The surface this binder covers is a patch of helices and short loops, rich in arginine and also offering a histidine, an aspartate and several small side chains. It belongs to an RNA polymerase sigma factor 70 region 4 type 2 domain-containing protein from Tumebacillus. The binder is a 65-residue miniprotein with four helices. Every structure and binding effect described here is a computational prediction, not a measurement.

Target sequence: MGMVKRDIDKGRRMADVFDYGSTAALKTALRSLHKLRLSAEQGCPTAQAILIDLKTALGEYKSDEVLGRVVVTDRQKEAIVLHLIDDRSLQETAQLLGVDPTAISHRVASGLKRMMHFLQTGRAA

Starting binder: MTDKELEELMNPGLLKLVKRIARIAKEKGLSFDEAYKVFEANNGGNYDEVEYAEYKSGYELYMAQ

The predicted pose of the binder on its target:
Amino acid sequence: MGMVKRDIDKGRRMADVFDYGSTAALKTALRSLHKLRLSAEQGCPTAQAILIDLKTALGEYKSDEVLGRVVVTDRQKEAIVLHLIDDRSLQETAQLLGVDPTAISHRVASGLKRMMHFLQTGRAA
Amino acid sequence: MTDKELEELMNPGLLKLVKRIARIAKEKGLSFDEAYKVFEANNGGNYDEVEYAEYKSGYELYMAQ
């Protein structure tokens, strides 16, 4: 594990080691969202901060829709929630949404790219 | 461009979807917009301008080769 140095790793700096520049890291965070939620409920400030960032990027706050372009589309959000957060296969997600599994794969990838851009810059793509 | 090179320029899954739209267009003698509507009837039906723009951009790259 390539953790940050001790002088910068004070717990509240765990968000600084989360690599928003990597789709793989964002996928991992979304797949761990339920664990992050539990940690946040137990008072972990790093988990609370990460959870707010992810929920903002997913458009869970209504003000994001009013502030201009949304971060992810409804199609992208549905695919990410079912496939990554709820851990359903692409085939199961496609069946639930009535959509081609390849289209689900594309929506997840495009949505992750838009979320990553937002988390890095604070702007919707 | 080769399919491998196109895949590197596109988000995962896009080239496969674009090829399906191109096949519909070729088989039925349709424009992109007409073929896209046929494709979308089987993929949710509602217009999504972000997804349309992605598909159109990918289609233009694919058809230029």

Each step edits the reference, the best binder so far, and is compared with it. Edited residues are always the binder's, and the residues they touch are the target's.

Step 1 combines p.Asn11Thr, p.Gly13Ile and p.Glu51Asp. Asn11 hydrogen-bonds to target Ser110, Gly13 grazes Thr102, and Glu51 forms salt bridges with Arg75 and Arg107. Does predicted binding drop?

Result: Yes, it drops, and the starting binder remains the reference. The variant has no reliable placement on the target. Isoleucine may crowd the interface, or the shorter aspartate may fall short of the arginines.

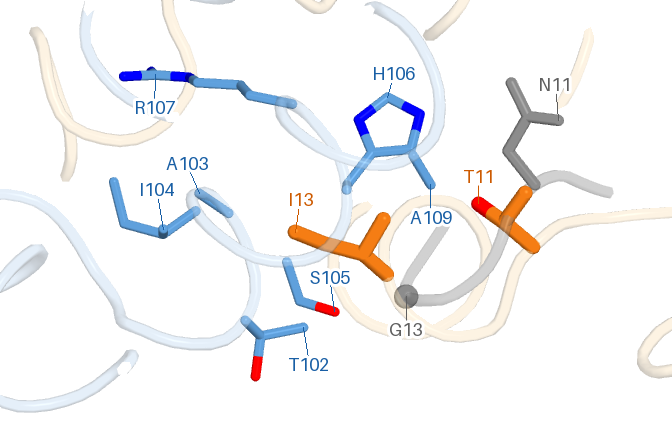
p.Asn11Thr and p.Gly13Ile on the earlier pose near target Thr102, His106 and Ala109, with old side chains gray, new ones orange and target residues blue. Here and below, any dashes link polar atoms that lie close in one sampled model; the text follows the consensus of the predictions, so the two can differ.

Step 2 makes p.Pro12Tyr, p.Glu51Val and p.Tyr55Lys. Pro12 rests on target Ala109, Glu51 pairs with the two arginines, and Tyr55 brushes His106. Is modelled binding tighter or looser?

Result: Looser, so the edits are dropped. The binder's position is uncertain. Removing an acid and adding a lysine plausibly suits this positively charged patch poorly.

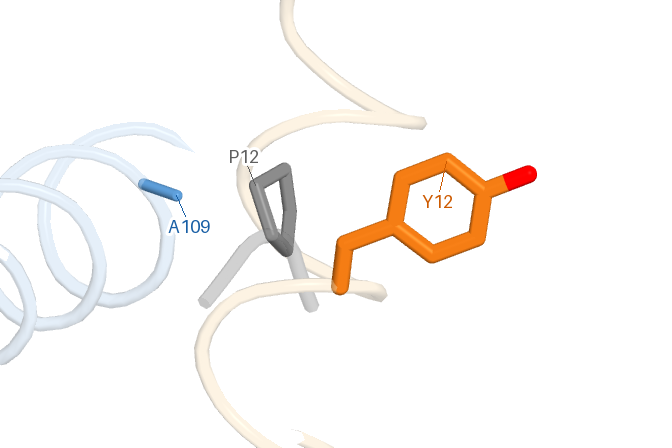
p.Pro12Tyr beside target Ala109, overlaid on the earlier pose.

Step 3 pairs p.Asn11Asp with p.Leu61Ile. Asn11 bonds to target Ser110, while Leu61 has no lasting target contact. For predicted binding, is this an upgrade or a downgrade?

Result: A large upgrade, and the variant becomes the reference. Asp11 hydrogen-bonds to target His106 and lies against both it and Ala109. Binder Arg20 gains a hydrogen bond to Thr102, while binder Pro12 leaves Ala109. Ile61 stays out of the interface, so a carboxylate beside the histidine is the likelier cause, though the edits are not tested apart.

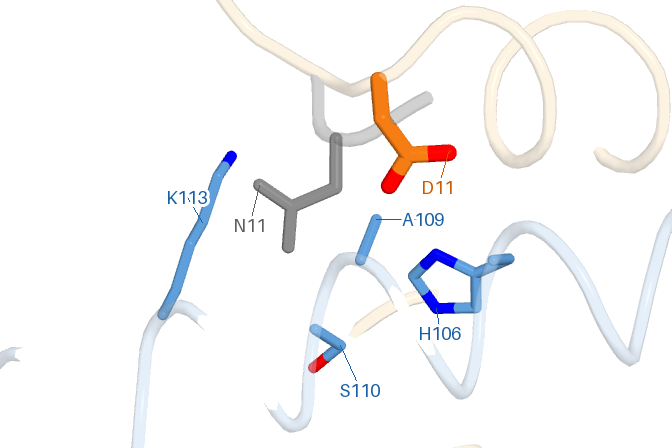
p.Asn11Asp with target His106, Ala109, Ser110 and Lys113.

Step 4 makes p.Gly13Ala alone, in helix 2, where the glycine only skims target Thr102 and His106. Is computed binding gained or reduced?

Result: Gained, and Ala13 joins the reference. Its methyl group nestles against target Ser105 and His106. It probably fills a small gap, and alanine also favors a helix more than glycine does.

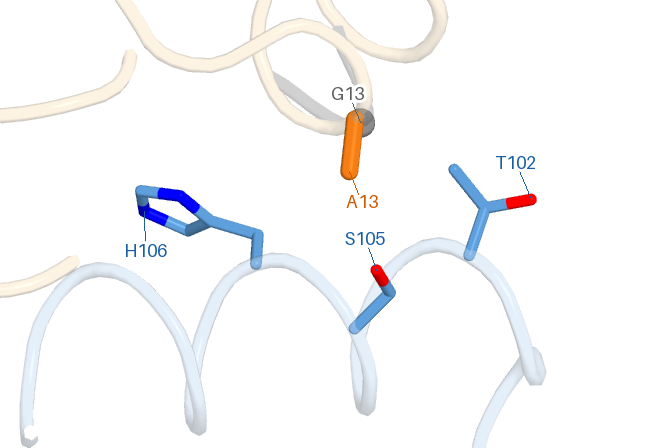
p.Gly13Ala with target Thr102, Ser105 and His106.

Step 5 brings p.Leu9Tyr, p.Gly45Ser and p.Tyr55Met. Leu9 makes no regular target contact, Gly45 grazes Arg75, and Tyr55 brushes Ala103 and His106. Does predicted binding fall?

Result: Yes, it falls, and the reference stands. None of the new side chains holds a contact. Binder Asn46 gains a backbone hydrogen bond to target Arg107, and binder Tyr47 and Glu51 settle against Ala103 and Arg107 respectively. However, Glu51 loses its salt bridge to Arg75, which may outweigh those additions.

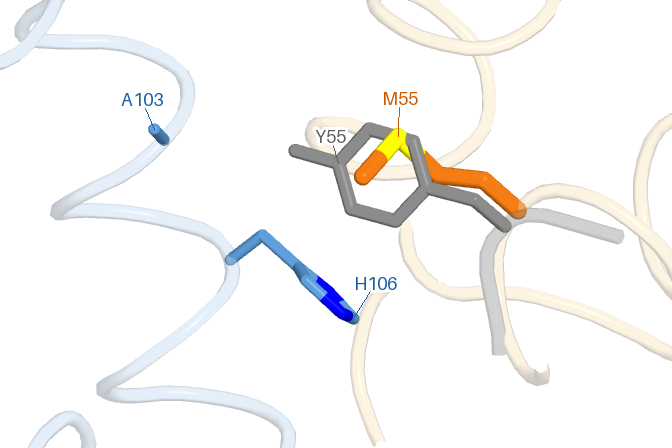
p.Tyr55Met with target Ala103 and His106.

Step 6 makes p.Asp11Gln and p.Ala13Leu. Asp11 bonds to target His106 and touches Ala109, and Ala13 sits against Ser105 and His106. Tighter or looser in the model?

Result: Much looser, and neither edit is kept. No dependable arrangement emerges. Glutamine gives up the charge, and leucine may be too large for the space alanine fills.

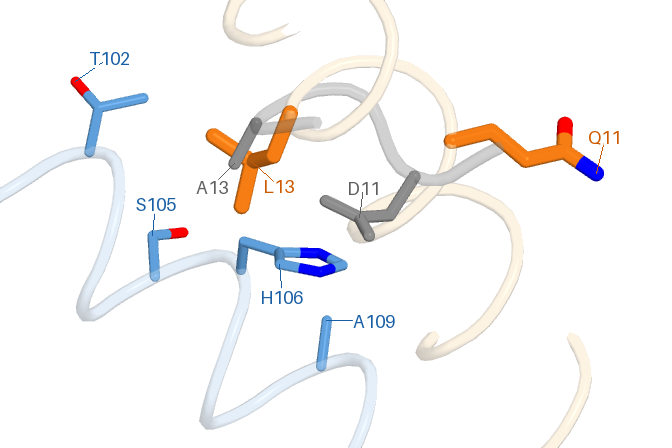
p.Ala13Leu and p.Asp11Gln on the earlier pose, near target Ser105, His106 and Ala109.

Step 7 is p.Glu7Gln, at a helix 1 position with no persistent target contact. Is it an upgrade or a downgrade for predicted binding?

Result: Neither; it is a sideways move, and the reference keeps Glu7. The glutamine is also clear of the target, which probably explains why the charge matters so little here.

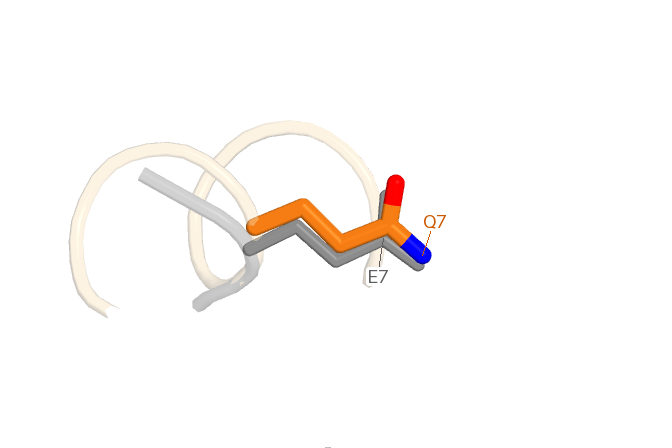
p.Glu7Gln, with no target residue near enough to draw.

Step 8 combines p.Asp11Met, p.Arg20Leu and p.Glu51Tyr. Asp11 bonds to target His106, Arg20 forms a salt bridge with Asp100, and Glu51 pairs with Arg75 and Arg107. Is modelled binding gained or reduced?

Result: Greatly reduced, so the reference is unchanged. The model cannot place this variant with confidence. Three charged contacts are removed together, and their shares of the loss cannot be separated.

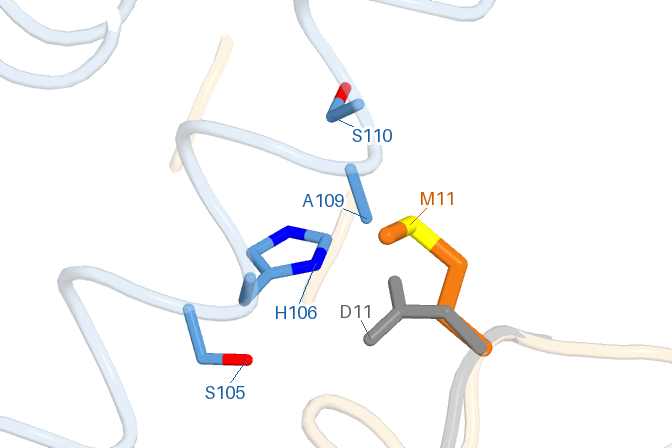
p.Asp11Met on the earlier pose, near target His106, Ala109 and Ser110.

Step 9 makes p.Leu14Tyr and p.Glu54Gln. Both original residues lie against target His106, and Glu54 also hydrogen-bonds to it and to Ser110. Does computed binding drop?

Result: Yes, steeply, and the edits are discarded. No trustworthy complex forms. Tyrosine may fit poorly beside the histidine, and a neutral amide may be a weaker hydrogen-bond partner than the carboxylate.

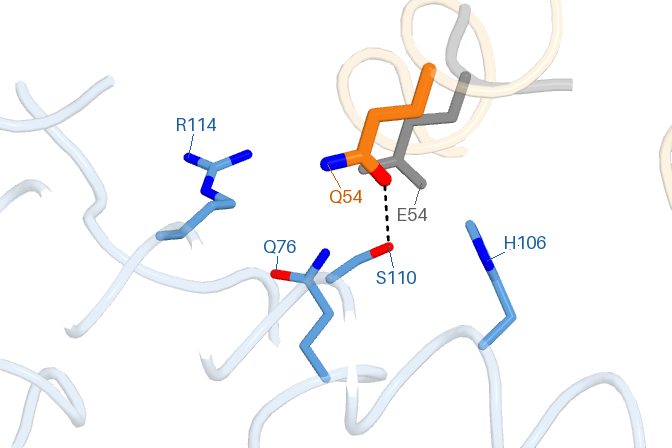
p.Glu54Gln with target Gln76, His106, Ser110 and Arg114.

Step 10 pairs p.Asp11Asn with p.Asn42Lys. Asp11 bonds to target His106 and rests on it and Ala109, while Asn42 skims Gly98 and Val99. Is predicted binding tighter or looser?

Result: Looser, and the reference stays. Asn11 keeps the hydrogen bond to His106 but loses the packing, and Lys42 finds no stable partner. This agrees with step 3 in suggesting a preference for aspartate, although the lysine's positive charge could also contribute.

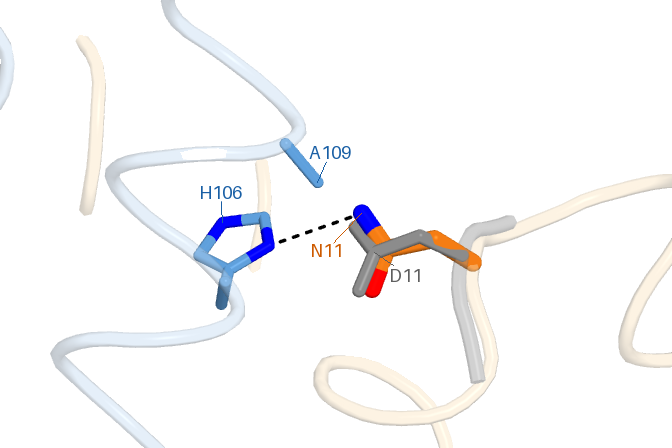
p.Asp11Asn with target His106 and Ala109.

Step 11 is p.Asp48Pro, in the loop before helix 4, where the aspartate leans on target Arg75. Upgrade or downgrade for modelled binding?

Result: A large downgrade, so Asp48 is retained. The binder no longer has a well-defined position. Proline removes a negative charge beside the arginine and restricts the backbone, and either change could upset the loop's fit.

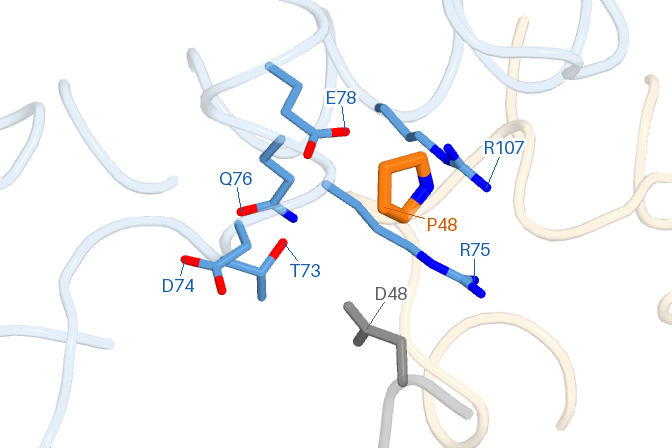
p.Asp48Pro on the earlier pose, near target Thr73, Arg75 and Arg107.

Step 12 brings p.Asp11Val, p.Leu17Tyr and p.Arg20Met. Asp11 bonds to target His106, Leu17 covers Thr102, Ala103 and His106, and Arg20 pairs with Asp100. Is predicted binding gained or reduced?

Result: Sharply reduced, and nothing carries forward. The placement is unreliable. Two charged contacts disappear, and the tyrosine ring may overfill the leucine's space.

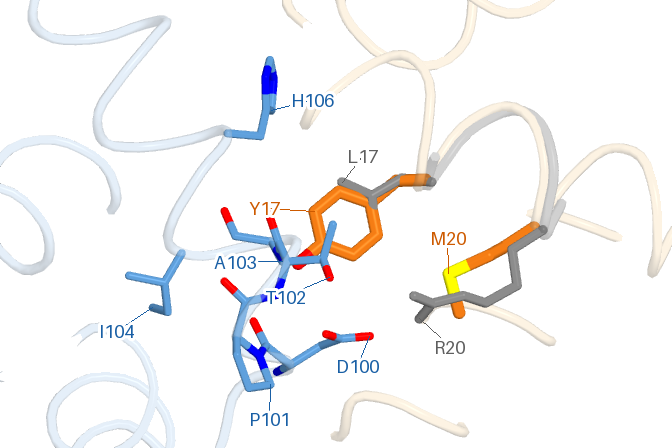
p.Leu17Tyr and p.Arg20Met on the earlier pose, near target Asp100, Thr102, Ala103 and His106.

Step 13 reverses two charges on helix 4 with p.Glu51Lys and p.Glu54Arg. Glu51 pairs with target Arg75 and Arg107, and Glu54 bonds to His106 and Ser110. Does computed binding fall?

Result: Yes, a long way, and the reference holds. The binder docks differently: Lys51 touches target Asp87 and bonds to its backbone, close to the like-charged Arg88, while Arg54 forms a salt bridge with Asp86. The original site's arginines probably repel the new positive charges.

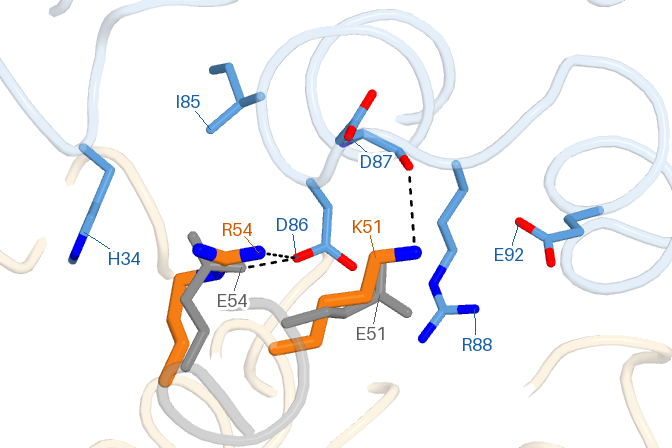
p.Glu51Lys and p.Glu54Arg near target Asp86, Asp87 and Arg88, with the old binder laid onto the new pose.

Step 14 makes p.Leu14Gln and p.Asp48His. Leu14 lies against target His106, and Asp48 against Arg75. Tighter or looser, by prediction?

Result: Far looser, so both edits are set aside. The model settles on no convincing arrangement. One edit makes a nonpolar contact polar and the other again removes the acid beside Arg75; either could be responsible.

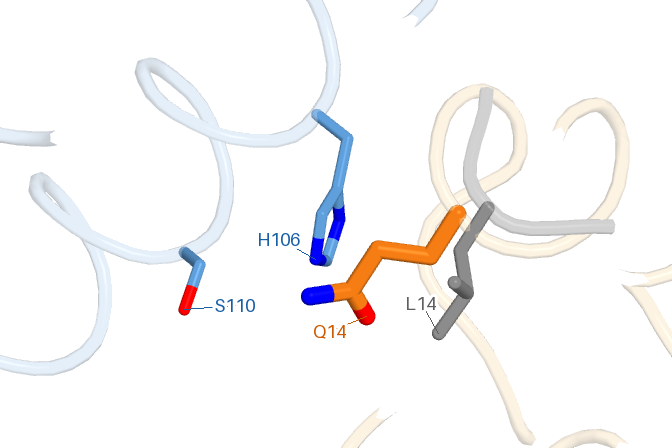
p.Leu14Gln on the earlier pose, near target His106 and Ser110.

Step 15 pairs p.Glu40Tyr with p.Tyr55Ala. In the reference, Glu40 only grazes target Arg75, and Tyr55 only brushes Ala103 and His106. Is this an upgrade or a downgrade for expected binding?

Result: A major downgrade, and the reference is kept. The docking becomes uncertain. Such light contacts do not explain the loss, which may involve overall charge or the binder's own packing.

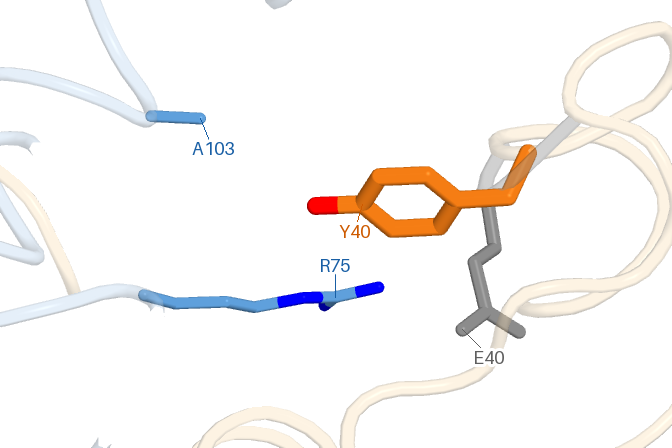
p.Glu40Tyr on the earlier pose, near target Arg75 and Ala103.

Step 16 combines p.Asp11Val and p.Ala13His. Asp11 bonds to target His106 and touches Ala109, while Ala13 fits against Ser105 and His106. Is modelled binding gained or reduced?

Result: Heavily reduced, and neither edit survives. No credible placement is found. Valine's side chain cannot hydrogen-bond, and histidine may crowd position 13, as isoleucine and leucine may have done.

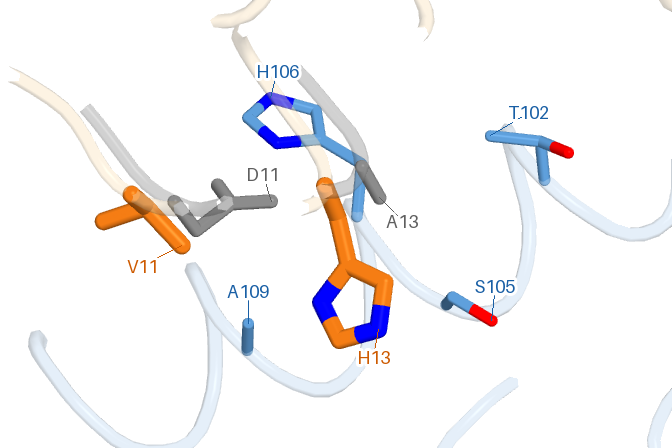
p.Ala13His and p.Asp11Val with target Thr102, Ser105, His106 and Ala109.

Step 17 makes p.Asn42Glu, p.Asn43Val and p.Gly45Ser, in helix 3 and the following loop. Asn42 skims target Gly98 and Val99, Asn43 has a backbone hydrogen bond to Arg107, and Gly45 grazes Arg75. Does predicted binding drop?

Result: No, it climbs, and all three edits enter the reference. Val43 rests on target Asp100, with a hydrogen bond between their backbones, and Ser45 bonds to Arg107. Glu42 has no lasting contact. Binder Tyr47 adds a backbone hydrogen bond to Arg75, and binder Glu51 now also packs against Arg107. Meanwhile, binder Asp11 and Leu17 stop packing on His106, and binder Val50 leaves Arg114. The new hydrogen bonds plausibly outweigh these losses, but no edit can be credited alone. Ser45 makes no such bond in step 5, so its role seems to depend on its surroundings.

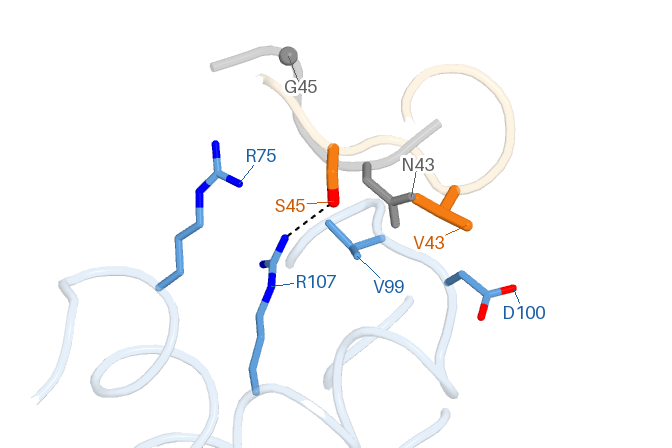
p.Asn43Val and p.Gly45Ser near target Arg75, Val99, Asp100 and Arg107, with the old binder laid onto the new pose.

The step 17 design is the best overall, with a confidently modelled interface and far better predicted binding than the start. It carries p.Asn11Asp, p.Gly13Ala, p.Asn42Glu, p.Asn43Val, p.Gly45Ser and p.Leu61Ile.

Final binder: MTDKELEELMDPALLKLVKRIARIAKEKGLSFDEAYKVFEAEVGSNYDEVEYAEYKSGYEIYMAQ

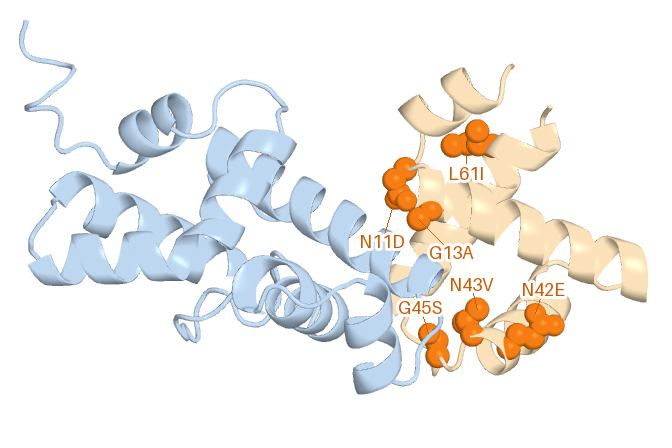
The whole final complex, with the target pale blue, the binder pale orange and side chains that differ from the start as orange spheres.

What does this target want from a binder? Around target His106, the predictions favor hydrogen-bonding acids at binder positions 11 and 54, a small alanine at 13 and leucine at 14. Binder Lys16 and Leu17 cover target Thr102, and binder Arg20 supplies the positive charge for Asp100. Facing target Arg75 and Arg107, the favored binder has Glu51 bridging both, Asp48 beside Arg75, and a loop offering hydrogen bonds from Ser45 and the backbones of Asn46 and Tyr47. Binder Val43 and Val50 add contacts with target Asp100 and Thr73 respectively.

The predictions disfavor proline at binder position 48 and positive charges at 51 and 54 together. Variants that put bulky residues at 13, 14 or 17, lose the interface's charged residues or replace Tyr55 also fare worse, though that evidence comes mostly from combined edits and is less certain for any one position.